# Editing a nanobody against a DUF6848 domain-containing protein

The starting design is a 126-residue nanobody modelled against a DUF6848 domain-containing protein from unclassified Bacillota. All structures and binding effects here are computed, not measured.

Target sequence: MAEELKKDAGEKQQDVGQAQIEQWKARYGKVYALEGEELTVYCRKPGRAEMARFAKELQRDLYRASWNLLVACRLHPDVAVLQQISEEKPGVILSLAGELAELSGANTAFLSRAL

Starting design: QVQLVESGGGLVQAGGSLRLSCAASGRTSSIKAAGWFRQAPGKEREIVGAILLRSGITYYADSVRGRVTISRDYAQNTVYLQMNSLKPEDTAVYYCAADRRRIMDLDGLGDDYAYWGQGTQVTVSS

In silico complex, binder last:
């Protein structure tokens, strides 16, 4: 029962198969899966350009900076799915972007200063 | 501060099975992801598989896919690696790794995992 409930939650994200992951690894190198509250986002690590834009935008609008970083680096799901989550549970976007930024060396002090 | 201890390694004949355990202690509630890695003498460490602990989503390397399964026991703060149809090529030291972030590192080296166990030897004889 508990495993079936977790499988159901995972099945919302189930359409990423091992073959797709290998294709992304071949094309982009390092690939990561970020577990959000309602979904799992597959992504590549933010590069210098993405992090520079993130740092610049973060000073003005944390949410916009977070959204742009996540969209720029995501491989799955489609942006439309992220848009739906953004409208229903916008805090998930902030969480995922924070984890994504930490992959490239940002830390909680960086985010704390923006707040 | 999390400590990981692997167990269950040993000598097994080709075609056999073995179950490895990774027991976590300390601030285990902070662990959100885990992985199994292996390193044979003279080779680079490589991923065997990984799991996101909340969702149960898993990844397995091509070299072991279909032959291994990662599972977890929340009550015991333990992650398992079940290995079946073992081959001499599976001989290696097997390491458990874990992280506070809800992230699977799908790269073969696992450099982004923060916590590592000491390793357990698996030897598969022909």

Numbering is sequential along each chain, not by an antibody scheme. The binder's CDR3 loop lies along a target strand, with Arg102, Met104 and Leu106 making backbone hydrogen bonds to target Glu35, Ala33 and Val31, respectively. In CDR2, Leu52, Arg54 and Ser55 gather around target Glu35, while the binder's Tyr59 rests against a helix. Each variant is made from the template, meaning the best design so far.

## S55E and R102K

Problem: What do S55E and R102K together do to predicted affinity?

Solution: They reduce it sharply, and the template stays. Binder Ser55 hydrogen-bonds to target Glu35, and binder Arg102 pairs with that residue's backbone. The variant has no reliable pose. Repulsion between glutamates is plausible, but neither edit is tested alone.

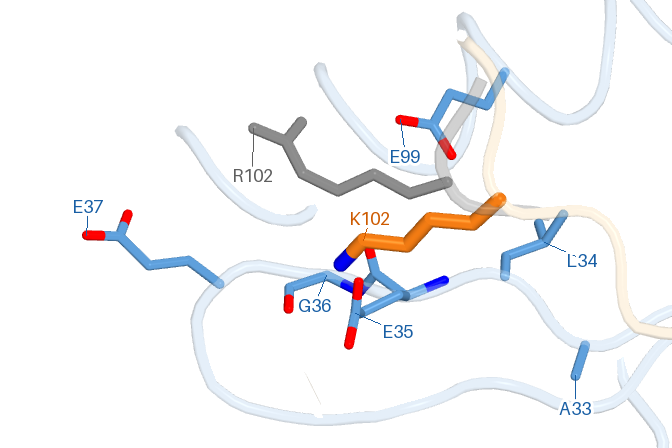
R102K overlaid on the template's pose near target Glu35 and Glu99, with the old side chain gray, the new one orange and target residues blue. The close-ups each come from a single predicted structure, whose polar contacts are dashed; some don't hold up in repeat predictions, and the text doesn't count them.

## D111I

Problem: Up, down or flat: predicted binding after D111I?

Solution: Flat, so the template is unchanged. Aspartate and isoleucine at this CDR3 position both merely graze target Lys30, which may be why removing the charge matters little.

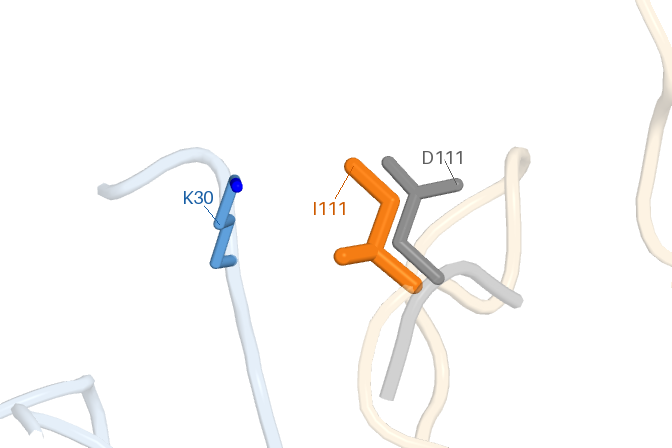
D111I beside target Lys30.

## S55K and D107E

Problem: Is the variant with S55K and D107E predicted to be the better binder?

Solution: No, it is predicted far worse and is dropped. In the template, Ser55 hydrogen-bonds to target Glu35 and CDR3's Asp107 forms a salt bridge with target Lys30. The variant cannot be placed confidently. Its charges look complementary, so the extra length of either side chain may be the difficulty.

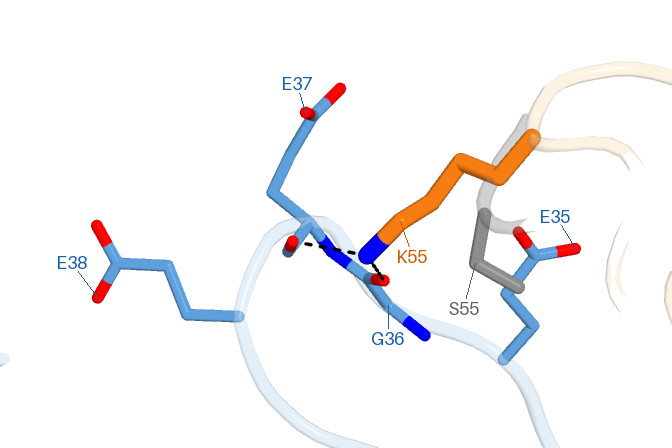
S55K near target Glu35, Gly36, Glu37 and Glu38.

## L52Y

Problem: Following L52Y, how does the binder compare with the template?

Solution: It is expected to bind much worse, so Leu52 stays. That CDR2 leucine packs against target Glu35, whereas the tyrosine variant finds no dependable pose. A large, rigid ring may not fit there.

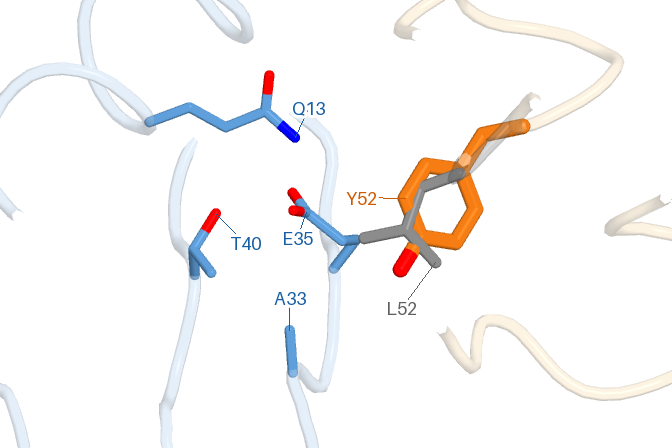
L52Y near target Ala33, Glu35 and Thr40.

## Y59K

Problem: Does the Y59K variant still hold onto the target as well as before?

Solution: No, its predicted hold is far weaker, and Tyr59 is retained. This binder tyrosine lies against target Ile21 and hydrogen-bonds to Glu22 and Lys25. With lysine, the placement is uncertain. Losing the ring and bringing positive charge near target Lys25 could both contribute.

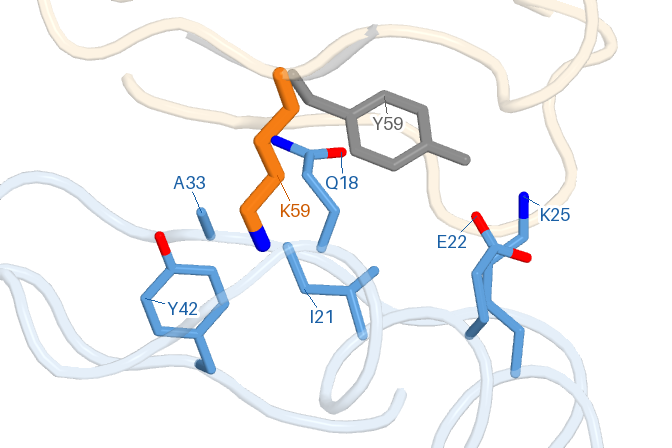
Y59K overlaid on the template's pose near target Ile21, Glu22 and Lys25.

## M104L and L106F

Problem: What effect do M104L and L106F have on predicted affinity?

Solution: They raise it, and both enter the template. Binder Phe106 keeps leucine's backbone bonds and its packing against target Ile21, Val31, Tyr32 and Tyr42, and now also packs against Lys25 and Ala33. Binder Leu104 keeps the backbone bond to target Ala33 but loses methionine's packing there, and binder Asp112 loses its hydrogen bond to target Tyr32. The ring may fill this largely hydrophobic patch better, though the variant cannot separate the edits.

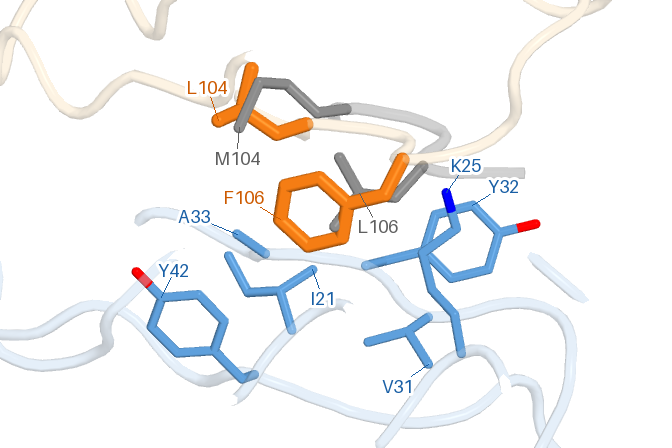
M104L and L106F among target Ile21, Lys25, Val31, Tyr32, Ala33 and Tyr42.

## I103V

Problem: Does computed binding go up, go down or stay flat after I103V?

Solution: Up, and Val103 joins the template. Isoleucine at this CDR3 position touches target Tyr32, Leu34 and Leu103; valine keeps only Tyr32 and Leu34. A lost contact does not explain a gain, but the smaller side chain may let the loop settle more comfortably.

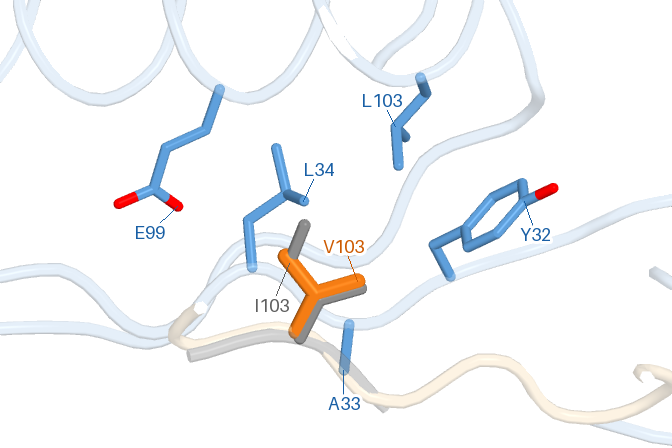
I103V beside the target's Tyr32, Leu34 and Leu103.

## L52R

Problem: Is the L52R variant predicted to be the better binder?

Solution: No, it is predicted far worse, and the template stands. Binder Leu52 rests against target Glu35, and arginine yields no trustworthy pose despite its opposite charge. As with tyrosine, the replacement may be too large.

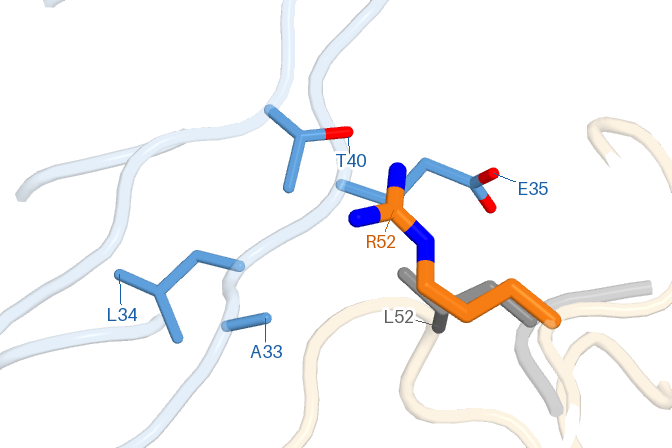
L52R overlaid on the template's pose near target Glu35 and Thr40.

## S55Q and V103Y

Problem: With S55Q and V103Y, how does binding compare with the template's?

Solution: It is predicted to be much weaker, so neither edit is kept. The template's Ser55 bonds to target Glu35 and its Val103 meets target Tyr32 and Leu34; the variant's contacts cannot be assigned reliably. Both edits add bulk, and either could crowd the interface.

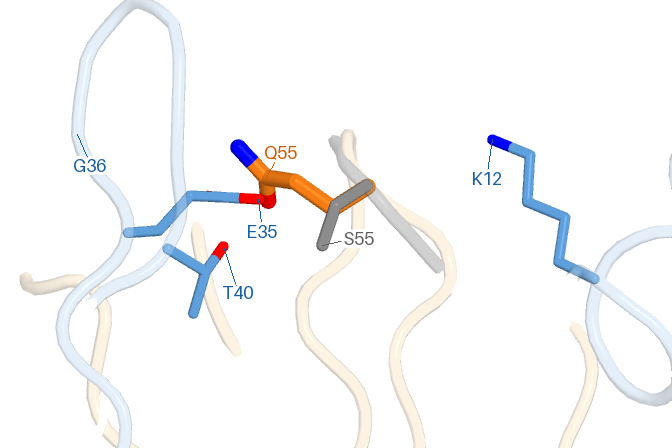
S55Q overlaid on the template's pose near target Glu35, Gly36 and Thr40.

## G56S and L104F

Problem: Does the variant with G56S and L104F hold on as well as the template?

Solution: No, it is modelled to hold far less well and is set aside. Binder Phe104 keeps the backbone bond to target Ala33 and adds packing there, while binder Arg54 gains a bond to target Glu37's backbone. However, CDR2's Ser56 loses glycine's faint touch on target Gln14, binder Ile57 leaves target Thr40, and the template's hydrogen bonding from Thr58 to target Gln14 disappears. Either edit may shift CDR2.

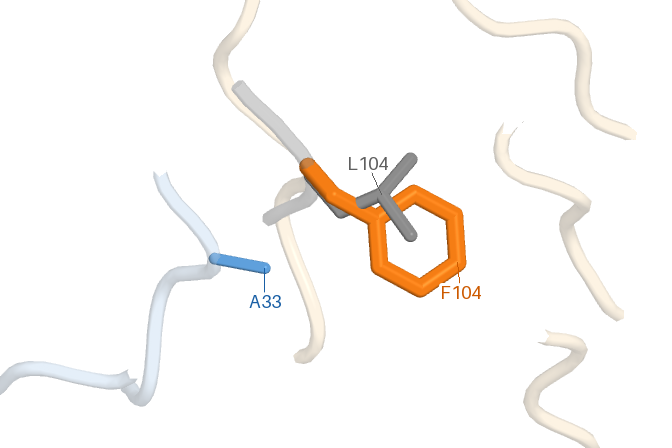
L104F beside target Ala33.

## V103L

Problem: What does V103L do to predicted affinity?

Solution: It reduces it, so valine stays. The binder's leucine keeps contact with target Tyr32 and Leu34 and reaches the target's Leu103, as isoleucine does. Both larger residues trail valine, suggesting that the extra reach costs more in fit than it returns.

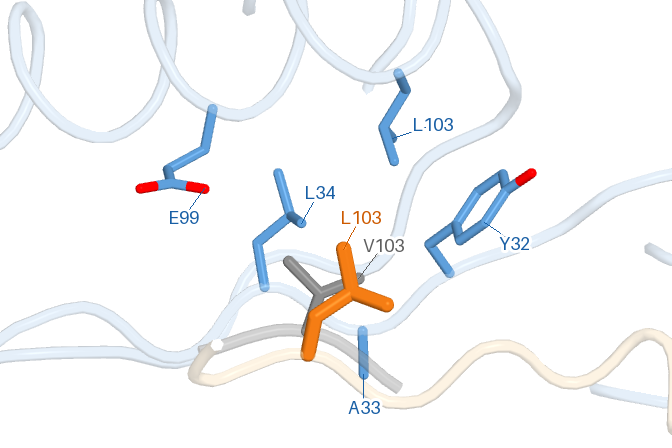
V103L beside the target's Tyr32, Leu34 and Leu103.

## L104M

Problem: Up, down or flat: modelled binding after L104M?

Solution: Down, and the template keeps Leu104. Restoring methionine preserves the backbone bond to target Ala33, but binder Arg54 stops packing against target Glu35. This reversal shows that leucine helps in the present template, although the local contacts do not reveal why.

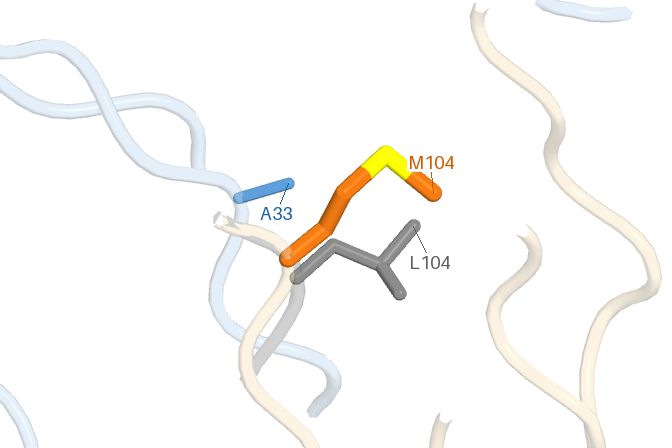
L104M beside target Ala33.

## S55D

Problem: Is the S55D variant expected to bind better than the template?

Solution: No, it is predicted far worse and is discarded. Binder Ser55 hydrogen-bonds to target Glu35, whereas aspartate leaves the pose unresolved. Repulsion is possible, but variants carrying glutamate, lysine or glutamine here also fare badly, albeit alongside other edits. A need for a small, neutral hydrogen-bond donor would fit them all.

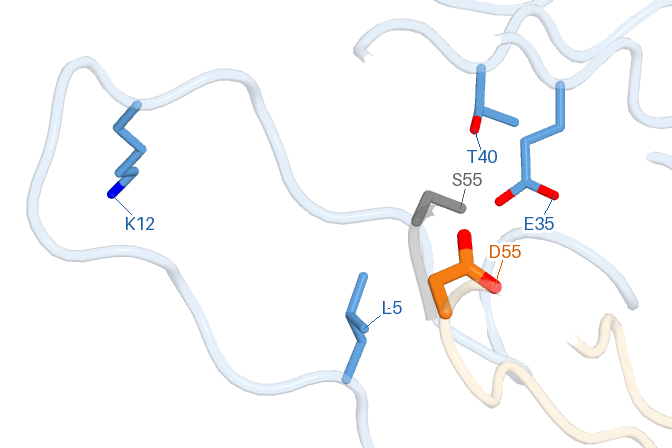
S55D near target Lys12, Glu35 and Thr40.

## G56H and R102Y

Problem: Following G56H and R102Y, how does the binder compare with the template?

Solution: Its computed binding is much worse, and neither edit carries forward. Binder Tyr102 still lies against target Glu35 but lacks arginine's backbone pairing. Binder His56 has no stable contact, and binder Thr58 again loses its bonds to target Gln14. New salt bridges from binder Asp105 and Asp112 to target Lys30 apparently cannot compensate. Either losing glycine's flexibility or disturbing the strand pairing could be responsible.

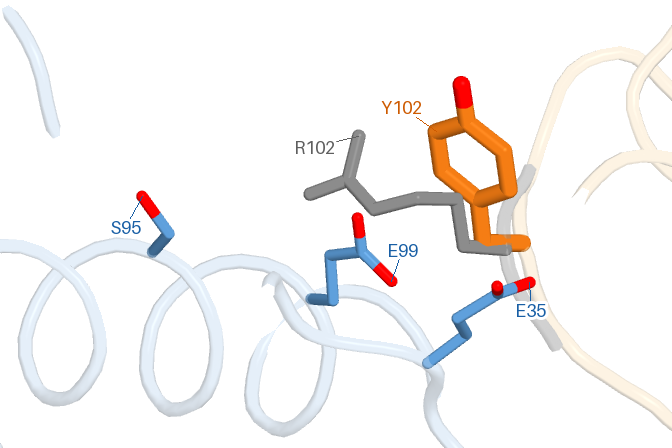
R102Y near target Glu35, Ser95 and Glu99.

## L104W

Problem: Does the L104W variant grip the target as well as before?

Solution: No, its predicted grip is far weaker, so Leu104 remains. The backbone bond to target Ala33 survives, and binder Val103 gains contact with target Glu99. Yet binder Ile57 moves from target Thr40 to Val16 and Gly17, and binder Thr58 loses its bonds to target Gln14. The Phe104 variant shows the same losses, suggesting that a bulky ring here displaces CDR2.

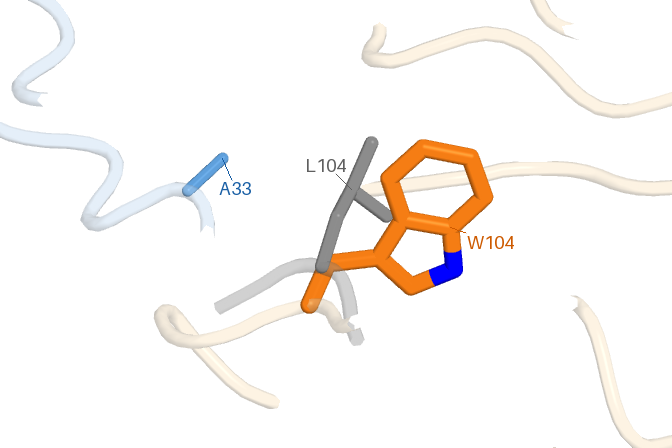
L104W beside target Ala33.

## D107N

Problem: What does D107N do to expected affinity?

Solution: It raises it, and the edit is adopted. In the current template, Asp107 has no lasting target contact, despite its salt bridge in the starting design. Asparagine packs against target Lys30 and hydrogen-bonds to the backbone of target Gly29 and Val31. Its amide can donate hydrogen bonds to backbone carbonyls, which aspartate's carboxylate cannot, and this probably explains the gain.

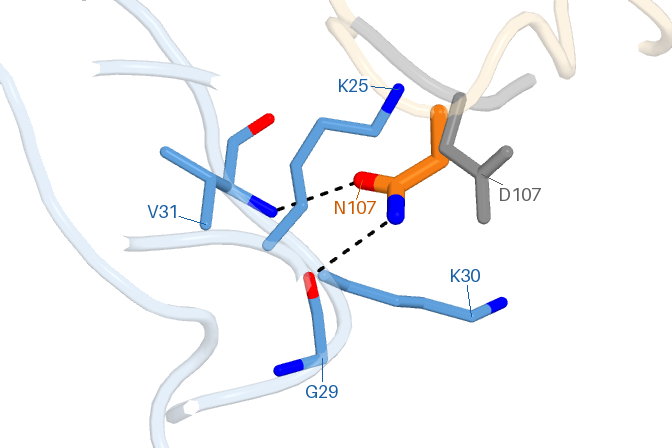
D107N near target Lys25, Gly29, Lys30 and Val31.

## The final design and what this target wants

The best design overall carries I103V, M104L, L106F and D107N. It is predicted to bind far better than the start, with moderate confidence in the modelled interface.

Final design: QVQLVESGGGLVQAGGSLRLSCAASGRTSSIKAAGWFRQAPGKEREIVGAILLRSGITYYADSVRGRVTISRDYAQNTVYLQMNSLKPEDTAVYYCAADRRRVLDFNGLGDDYAYWGQGTQVTVSS

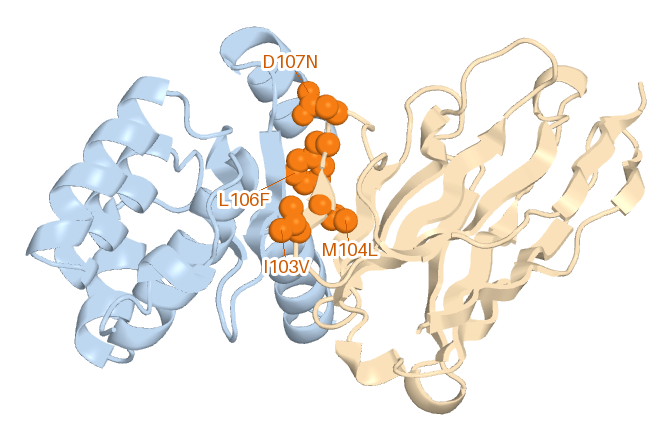
The whole final complex, with the target pale blue, the binder pale orange and the side chains from I103V, M104L, L106F and D107N as orange spheres.

The predictions favor a CDR3 that pairs its backbone with the target strand from Val31 to Glu35, through binder positions 102, 104 and 106. Along that loop they favor compact valine at 103, leucine at 104 and a hydrogen-bond-donating amide at 107. Arginine at 102 and phenylalanine at 106 belong to the best combination, though neither is tested in isolation. In CDR2, they favor keeping Leu52 and small, polar Ser55 against target Glu35, and the binder's Tyr59 against the helix.

They disfavor larger residues at binder positions 52 and 103, charge at 55, lysine at 59 and bulky rings at 104, and both variants replacing binder Gly56 fare poorly. Extra contacts or opposite charges do not by themselves improve predicted binding. The favored side chains appear to be those that let both loops sit on the target together.